# Substitutions in a nanobody against an SHSP domain-containing protein

The target is an SHSP domain-containing protein from Ericales.

Target sequence: MGNLQGTFSAAVVLSGSAAIGKNGPIVGLVDMGESGDCYFFRVALPGVRRDTDDFTCKIESNGKVKIAGITTTGEKTVYKNHHKFEMLSANLCPPGHFSISFKLPGPVNQFQFSGNLGADGILEGVIKKS

Starting nanobody, numbered sequentially along the chain: EVQLVESGGGLVQTGDSLRLSCAASGSTSDYSQMAWFRQAPGKQRELVARVYPGGITEYADFAKVRFTISRDTAKQTVYLQMSSLRPEDTAVYYCAVRSSLRSYWGQGTQVTVSS

Computed backbone of the complex, before any changes:
Amino acid sequence: MGNLQGTFSAAVVLSGSAAIGKNGPIVGLVDMGESGDCYFFRVALPGVRRDTDDFTCKIESNGKVKIAGITTTGEKTVYKNHHKFEMLSANLCPPGHFSISFKLPGPVNQFQFSGNLGADGILEGVIKKS
Amino acid sequence: EVQLVESGGGLVQTGDSLRLSCAASGSTSDYSQMAWFRQAPGKQRELVARVYPGGITEYADFAKVRFTISRDTAKQTVYLQMSSLRPEDTAVYYCAVRSSLRSYWGQGTQVTVSS
């Protein structure tokens, strides 16, 4: 019977495109794309706190991208809709500061960058090649 | 200390456009974010759009097609370009900025959209 207090595991069945995904930390998965004159990227940031001083995205001319912030998922106690919940599982990214660093395939003009953090937690960026 | 001066509100008709402006002045130039919120009578204040350092934007669902937030860093000014306005967009629109772990709010500007 093991120790079930404070631990919960539910069966999750995946199908279609969900079954093809990678297991691992949800925050910080990066996809990159390229056109003739731009790079594109998507970064998974579900649970990233938005009303804070700590969310930043910095792009360097050599193509390095640094994203930093705070996650608010994975806490043990949640207050929502006037209820107090004690979490039974913790599979999402733990709460705390994070930093993500990756490099685009080549140098960029950091002044011609357009980025959007969607309500779905996906950061999309488009940046001109230099 | 940060002071916010909002402008650009008014009475318009359905389908019209408006551009709101908010100039921030004070002791710091390193605002961590600048934003527009709105509050309709009897409703809670809600985010319209936000811009983070480096130009990352965030929009509420109702705004992401019709509204555009932009920032002029040299002037420390944030804009909200609103198009295809509808009566449900009627609200007081507030500018907000964050600096040094504090949020600062403007006095608000009224936008009224008639049918």

All structures and outcomes here are computed rather than measured, so every judgement of binding rests on how a predicted interface scores.

## T28S and R98L

Combining T28S in CDR1 with R98L in CDR3 gives a design that scores far below the starting nanobody, the first incumbent. Binder T28 has no consistent contact with the target, whereas R98 lies against target D51 and T52 and forms salt bridges with D51 and D53. The variant cannot be placed reliably. Leucine offers this acidic loop no countercharge, making R98L the likelier cause, although the pair does not isolate it.

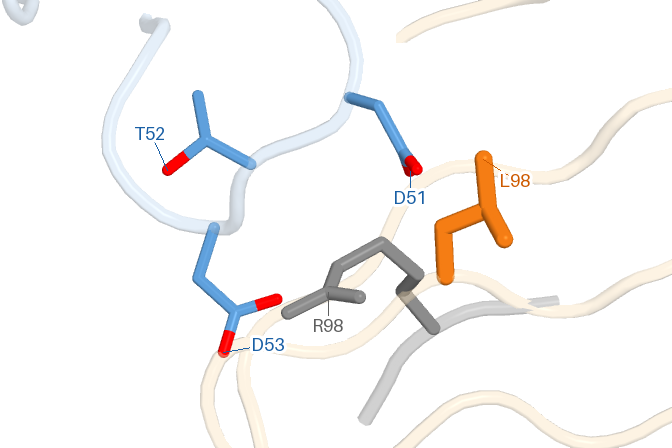
R98L laid onto the incumbent's pose, with the old side chain in gray, the new one in orange and target D51, T52 and D53 in blue. Each close-up shows one of several predicted models, with close polar atoms joined by dashes; the description keeps to bonds found in a majority of the models.

## S32H and G54Y

With S32H in CDR1 and G54Y in CDR2, the design scores below the incumbent. Binder S32 rests against target D53 and hydrogen-bonds to it, while G54 only grazes target C57 and F113. Both replacements are much larger and could crowd the interface, but the variant's pose is uncertain and neither can be singled out.

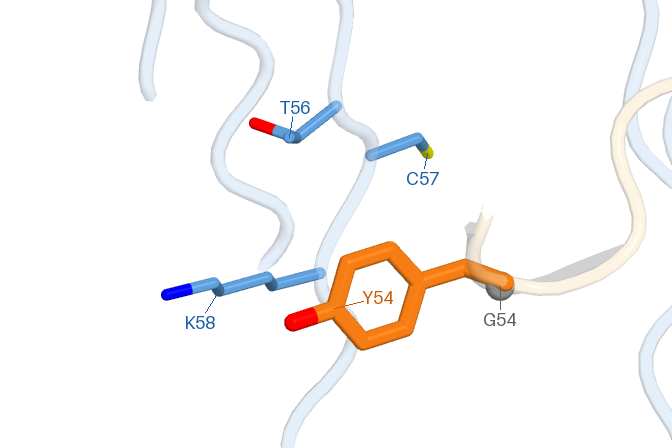
G54Y beside target T56, C57 and K58.

## Y52S

The CDR2 substitution Y52S scores below the incumbent. Binder Y52 lies against target R50, F55 and L117 and hydrogen-bonds to the R50 backbone. Serine keeps a hydroxyl but lacks the ring's reach and surface, which probably explains why no dependable binding mode emerges.

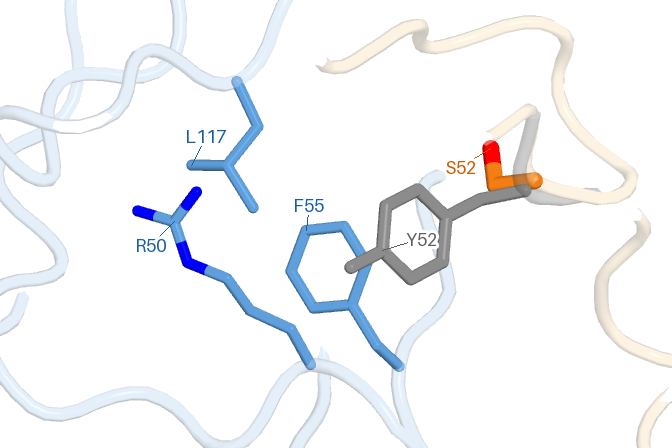
Y52S laid onto the incumbent's pose, with target R50, F55 and L117.

## T57W

Introducing T57W in CDR2 puts the score below the incumbent's. The backbone of binder T57 pairs with that of a target strand at G115 and L117, and further hydrogen bonds involve G115 and N116. Tryptophan removes the small hydroxyl-bearing side chain and may be too bulky for so close an approach, though the variant's placement is too uncertain to confirm this.

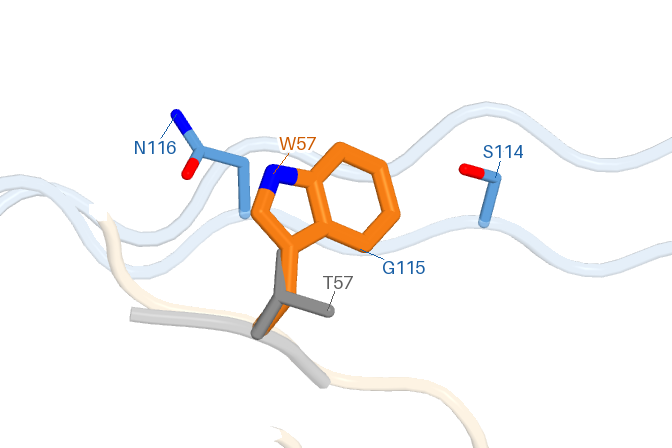
T57W next to target S114, G115 and N116.

## I56L and R98N

The design carrying I56L in CDR2 and R98N in CDR3 falls far below the incumbent. Binder I56 sits in a largely hydrophobic patch formed by target F55, C57, F113, G115, N116, L117 and L123. Leucine is equally nonpolar but branches differently, while asparagine at 98 cannot form salt bridges with the target's aspartates. No reliable pose is obtained, and either substitution could be responsible.

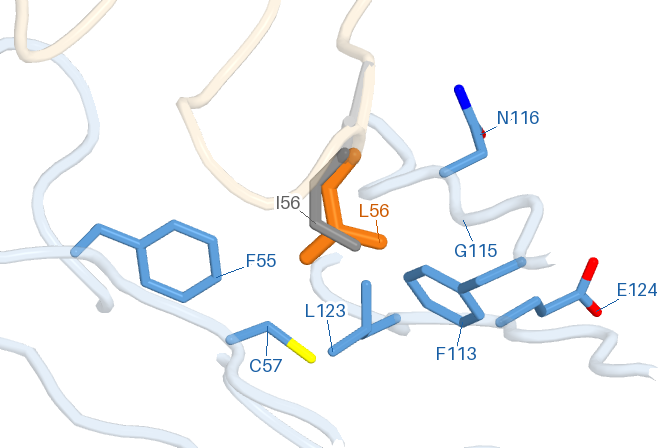
I56L laid onto the incumbent's pose, with target F55, C57, F113, G115, N116, L123 and E124.

## R98K

On its own, R98K scores below the incumbent. Lysine preserves the positive charge that binder R98 presents to target D51 and D53, yet the complex is no longer predicted with confidence. Charge alone therefore seems insufficient, and the reach and broad hydrogen-bonding group of arginine may matter too.

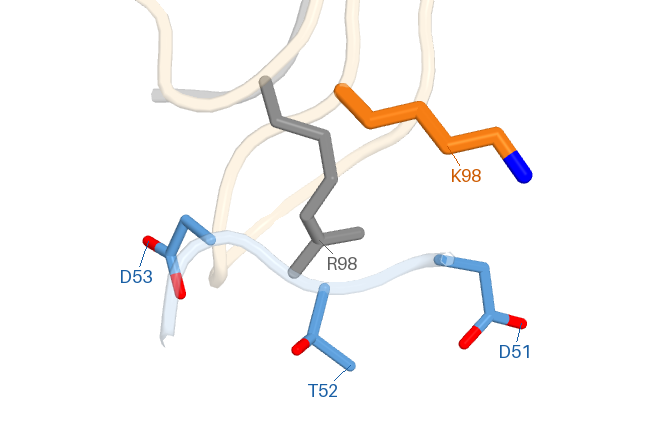
R98K with target D51, T52 and D53.

## G54P

G54P, in CDR2, scores above the incumbent and replaces it. Where glycine hardly meets the target, the proline ring settles against target C57, I59 and F113. Binder G55 gains a backbone hydrogen bond with target G115, and binder Q33 and R50 now touch target D51. These gains appear to outweigh the loss of binder Y52's contact with target L117 and of binder R98's packing and salt bridge with D51. Proline plausibly supplies a compact nonpolar surface while restraining the loop.

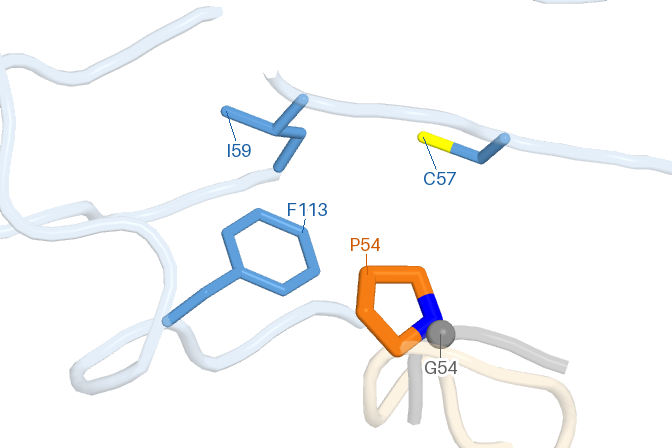
G54P with target C57, I59 and F113.

## Q33K and T57Y

Together, Q33K in CDR1 and T57Y in CDR2 score far below the new incumbent. Binder Q33 hydrogen-bonds to the backbone of target R50 and T52 and touches D51, whereas lysine engages only T52. Tyrosine at 57 keeps the backbone pairing with target G115 and L117 but gives up threonine's other hydrogen bonds to G115 and N116. Binder R98 gains packing against target D53, but S32 loses it, and I56 loses contact with target F55 and N116. Both substitutions shed hydrogen bonds, so their shares of the decline are unresolved.

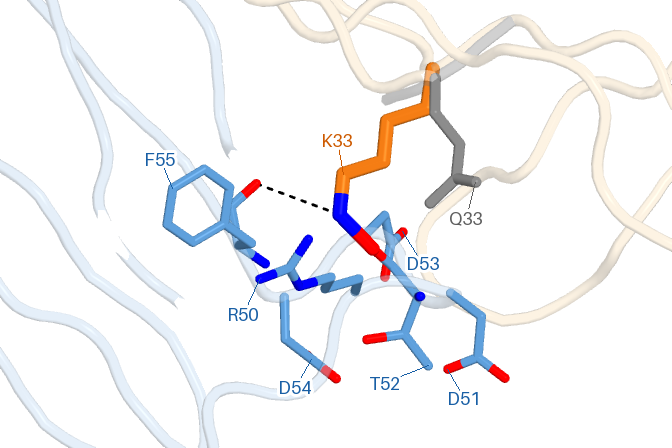
Q33K beside target R50, D51, T52, D53, D54 and F55.

## Y52H and E58T

A score far below the incumbent's follows the CDR2 pair Y52H and E58T. Both original residues engage target R50: binder Y52 packs against it and bonds to its backbone while also touching target F55, and binder E58 forms a salt bridge with it. Histidine is shorter than tyrosine and threonine is uncharged, so the pair may weaken both holds on this arginine. The variant has no trustworthy pose with which to check that reading.

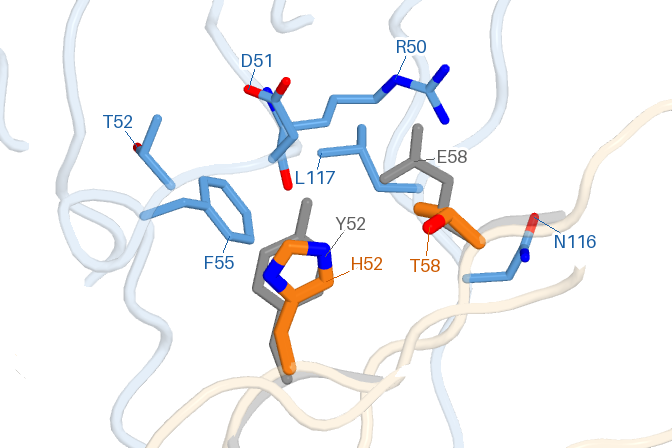
Y52H and E58T with target R50, D51, T52, F55, N116 and L117.

## Q33Y and L101D

Q33Y in CDR1 with L101D in CDR3 scores above the incumbent, and both are carried forward. Tyrosine at 33 keeps the packing against target D51 and hydrogen-bonds to that residue's backbone, replacing glutamine's bonds to target R50 and T52. Aspartate at 101 retains the backbone hydrogen bond to target D53 but loses leucine's packing and brings a like charge close, which would ordinarily be unfavorable. Meanwhile, binder R98 gains packing against D53 and the backbone of binder S100 bonds to it. A better-seated CDR3 may offset the repulsion, but neither substitution can be credited alone.

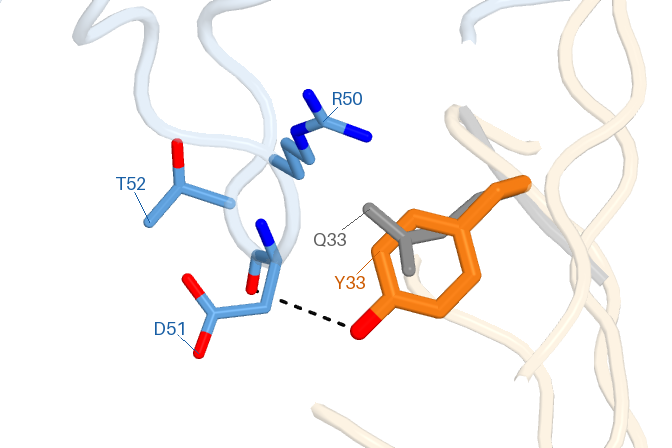
Q33Y with target R50, D51 and T52.

## G55N

Adding G55N in CDR2 lifts the score above the incumbent's, and this design takes its place. Binder G55 contributes only a backbone hydrogen bond with target G115. Asparagine preserves that bond, packs against target F113 and hydrogen-bonds to its backbone. It tolerates many of the turn conformations open to glycine, so it probably extends the contact along the strand without disturbing the loop.

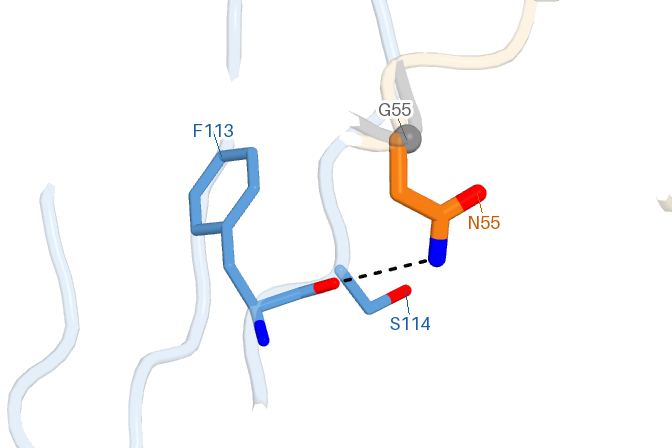
G55N next to target F113 and S114.

## S32H and S99G

The combination of S32H in CDR1 and S99G in CDR3 scores below the incumbent. Histidine at 32 still touches target D53, but bonds to its backbone instead of its side chain. Position 99 makes only marginal contact with D53 as either serine or glycine. The larger changes are nearby, where D53 loses its salt bridge with binder R98 and its hydrogen bonds with the backbone of binder S100 and D101. This loosening probably accounts for the result, though the pair does not show which substitution causes it.

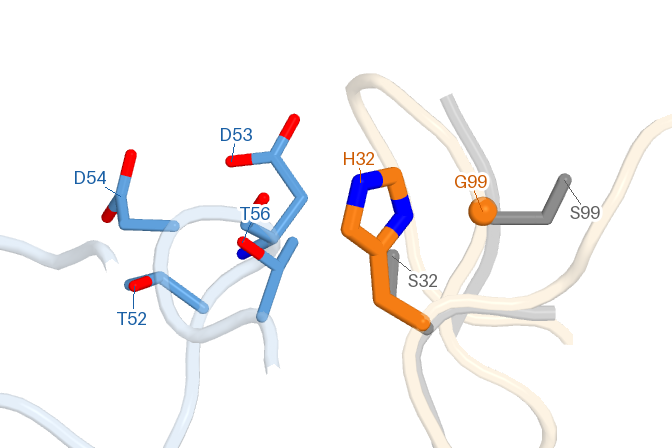
S32H and S99G with target T52, D53, D54 and T56.

## Y33S

Y33S, in CDR1, scores below the incumbent. Serine scarcely reaches target D51, losing both the packing and the bond to its backbone that tyrosine provides, and binder I56 also loses contact with target F55. This isolated substitution suggests that position 33 needs enough length to reach the target loop, and that a hydroxyl alone will not do.

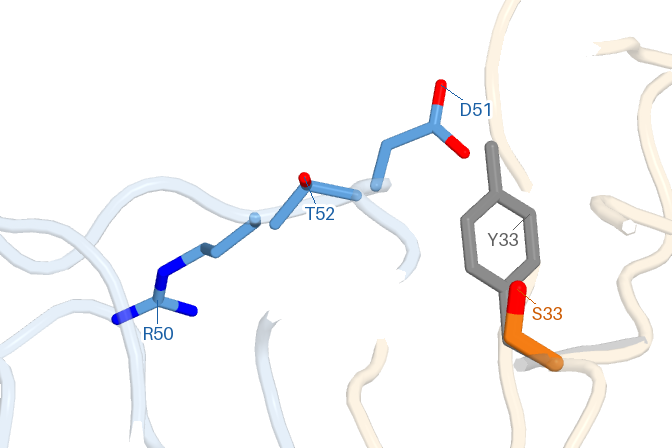
Y33S with target R50, D51 and T52.

## S99G

Made alone, S99G in CDR3 also scores below the incumbent. The residue's own slight contact with target D53 is unchanged, but binder R98 again loses its salt bridge and S100 its backbone hydrogen bond to D53. Binder S32 shifts its bond from the D53 side chain to the backbone. S32H is thus not needed for these losses. Serine at 99 likely helps shape CDR3, with glycine's flexibility letting the neighboring residues slip.

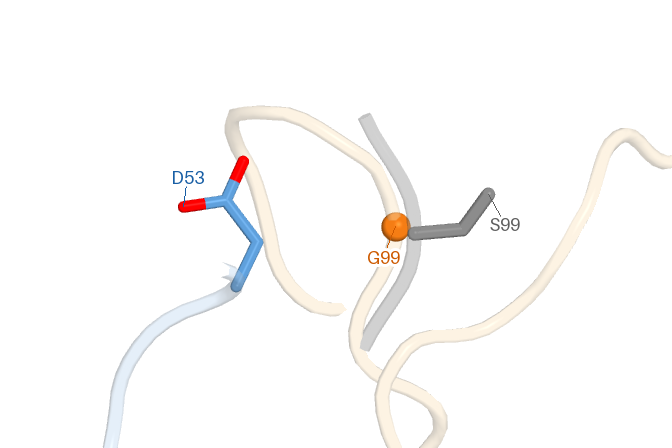
S99G beside target D53.

## I56A

Shortening the CDR2 side chain with I56A leaves the design far below the incumbent. Binder I56 packs against target F55, C57, F113, G115, N116 and L123, and a methyl group can cover little of that surface. The variant has no reliable pose, consistent with isoleucine serving as a central hydrophobic anchor.

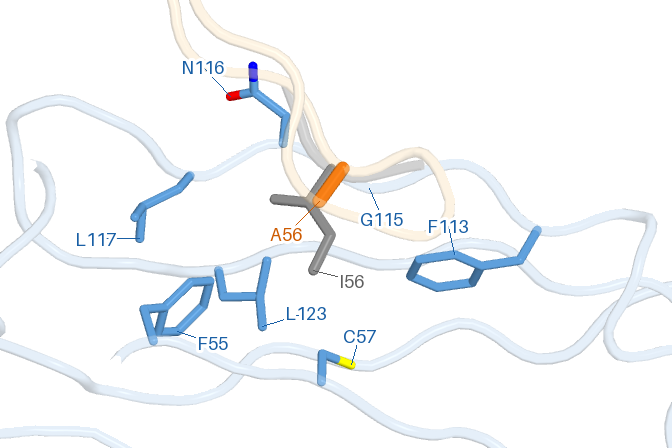
I56A laid onto the incumbent's pose, with target F55, C57, F113, G115, N116, L117 and L123.

## P54G

Restoring the original CDR2 glycine with P54G scores far below the incumbent. Proline at this stage packs against target C57 and F113, while glycine only brushes F113. Binder N55 also loses its packing against F113, and binder Y33 its hydrogen bond to the backbone of target D51. These wider losses suggest that proline helps position the later substitutions as well as making contacts itself.

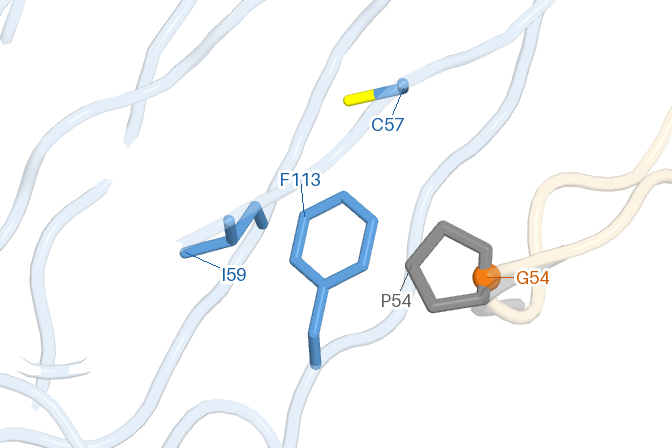
P54G with target C57, I59 and F113.

## The final design and what the target favors

The best design carries Q33Y, G54P, G55N and L101D. It scores far above the starting nanobody, and its interface is predicted with confidence.

Final sequence: EVQLVESGGGLVQTGDSLRLSCAASGSTSDYSYMAWFRQAPGKQRELVARVYPPNITEYADFAKVRFTISRDTAKQTVYLQMSSLRPEDTAVYYCAVRSSDRSYWGQGTQVTVSS

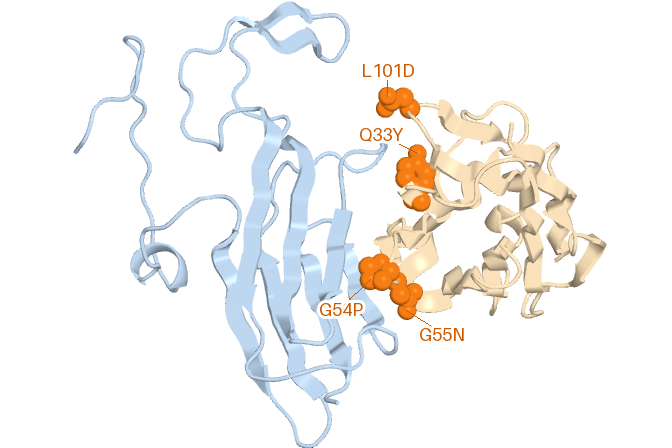
The whole final complex, with the target in pale blue, the binder in pale orange and the side chains that differ from the start as orange spheres.

The predictions favor a CDR2 fitted closely to the target's strands. Binder I56 provides a bulky hydrophobic anchor among target F55, C57, F113 and L123, with a compact, rigid proline at 54 beside it. Asparagine at 55 and threonine at 57 supply hydrogen bonds along the target strand from F113 to L117, through both backbone and small polar side chains.

At the target's charged loop, the predictions favor tyrosine at binder position 52 and, less certainly, glutamate at 58, both against target R50. Binder position 33 suits a long side chain such as tyrosine that reaches target D51. Target D53 is held by binder R98, S32 and the backbone of S100 and D101, apparently with support from S99. The benefit of aspartate itself at 101 remains unproven.

The substitutions predicted to weaken binding, and so to avoid, are those that shrink binder positions 33, 52 or 56, put glycine at 54 or 99, place a large aromatic at 57, or replace R98, even with lysine.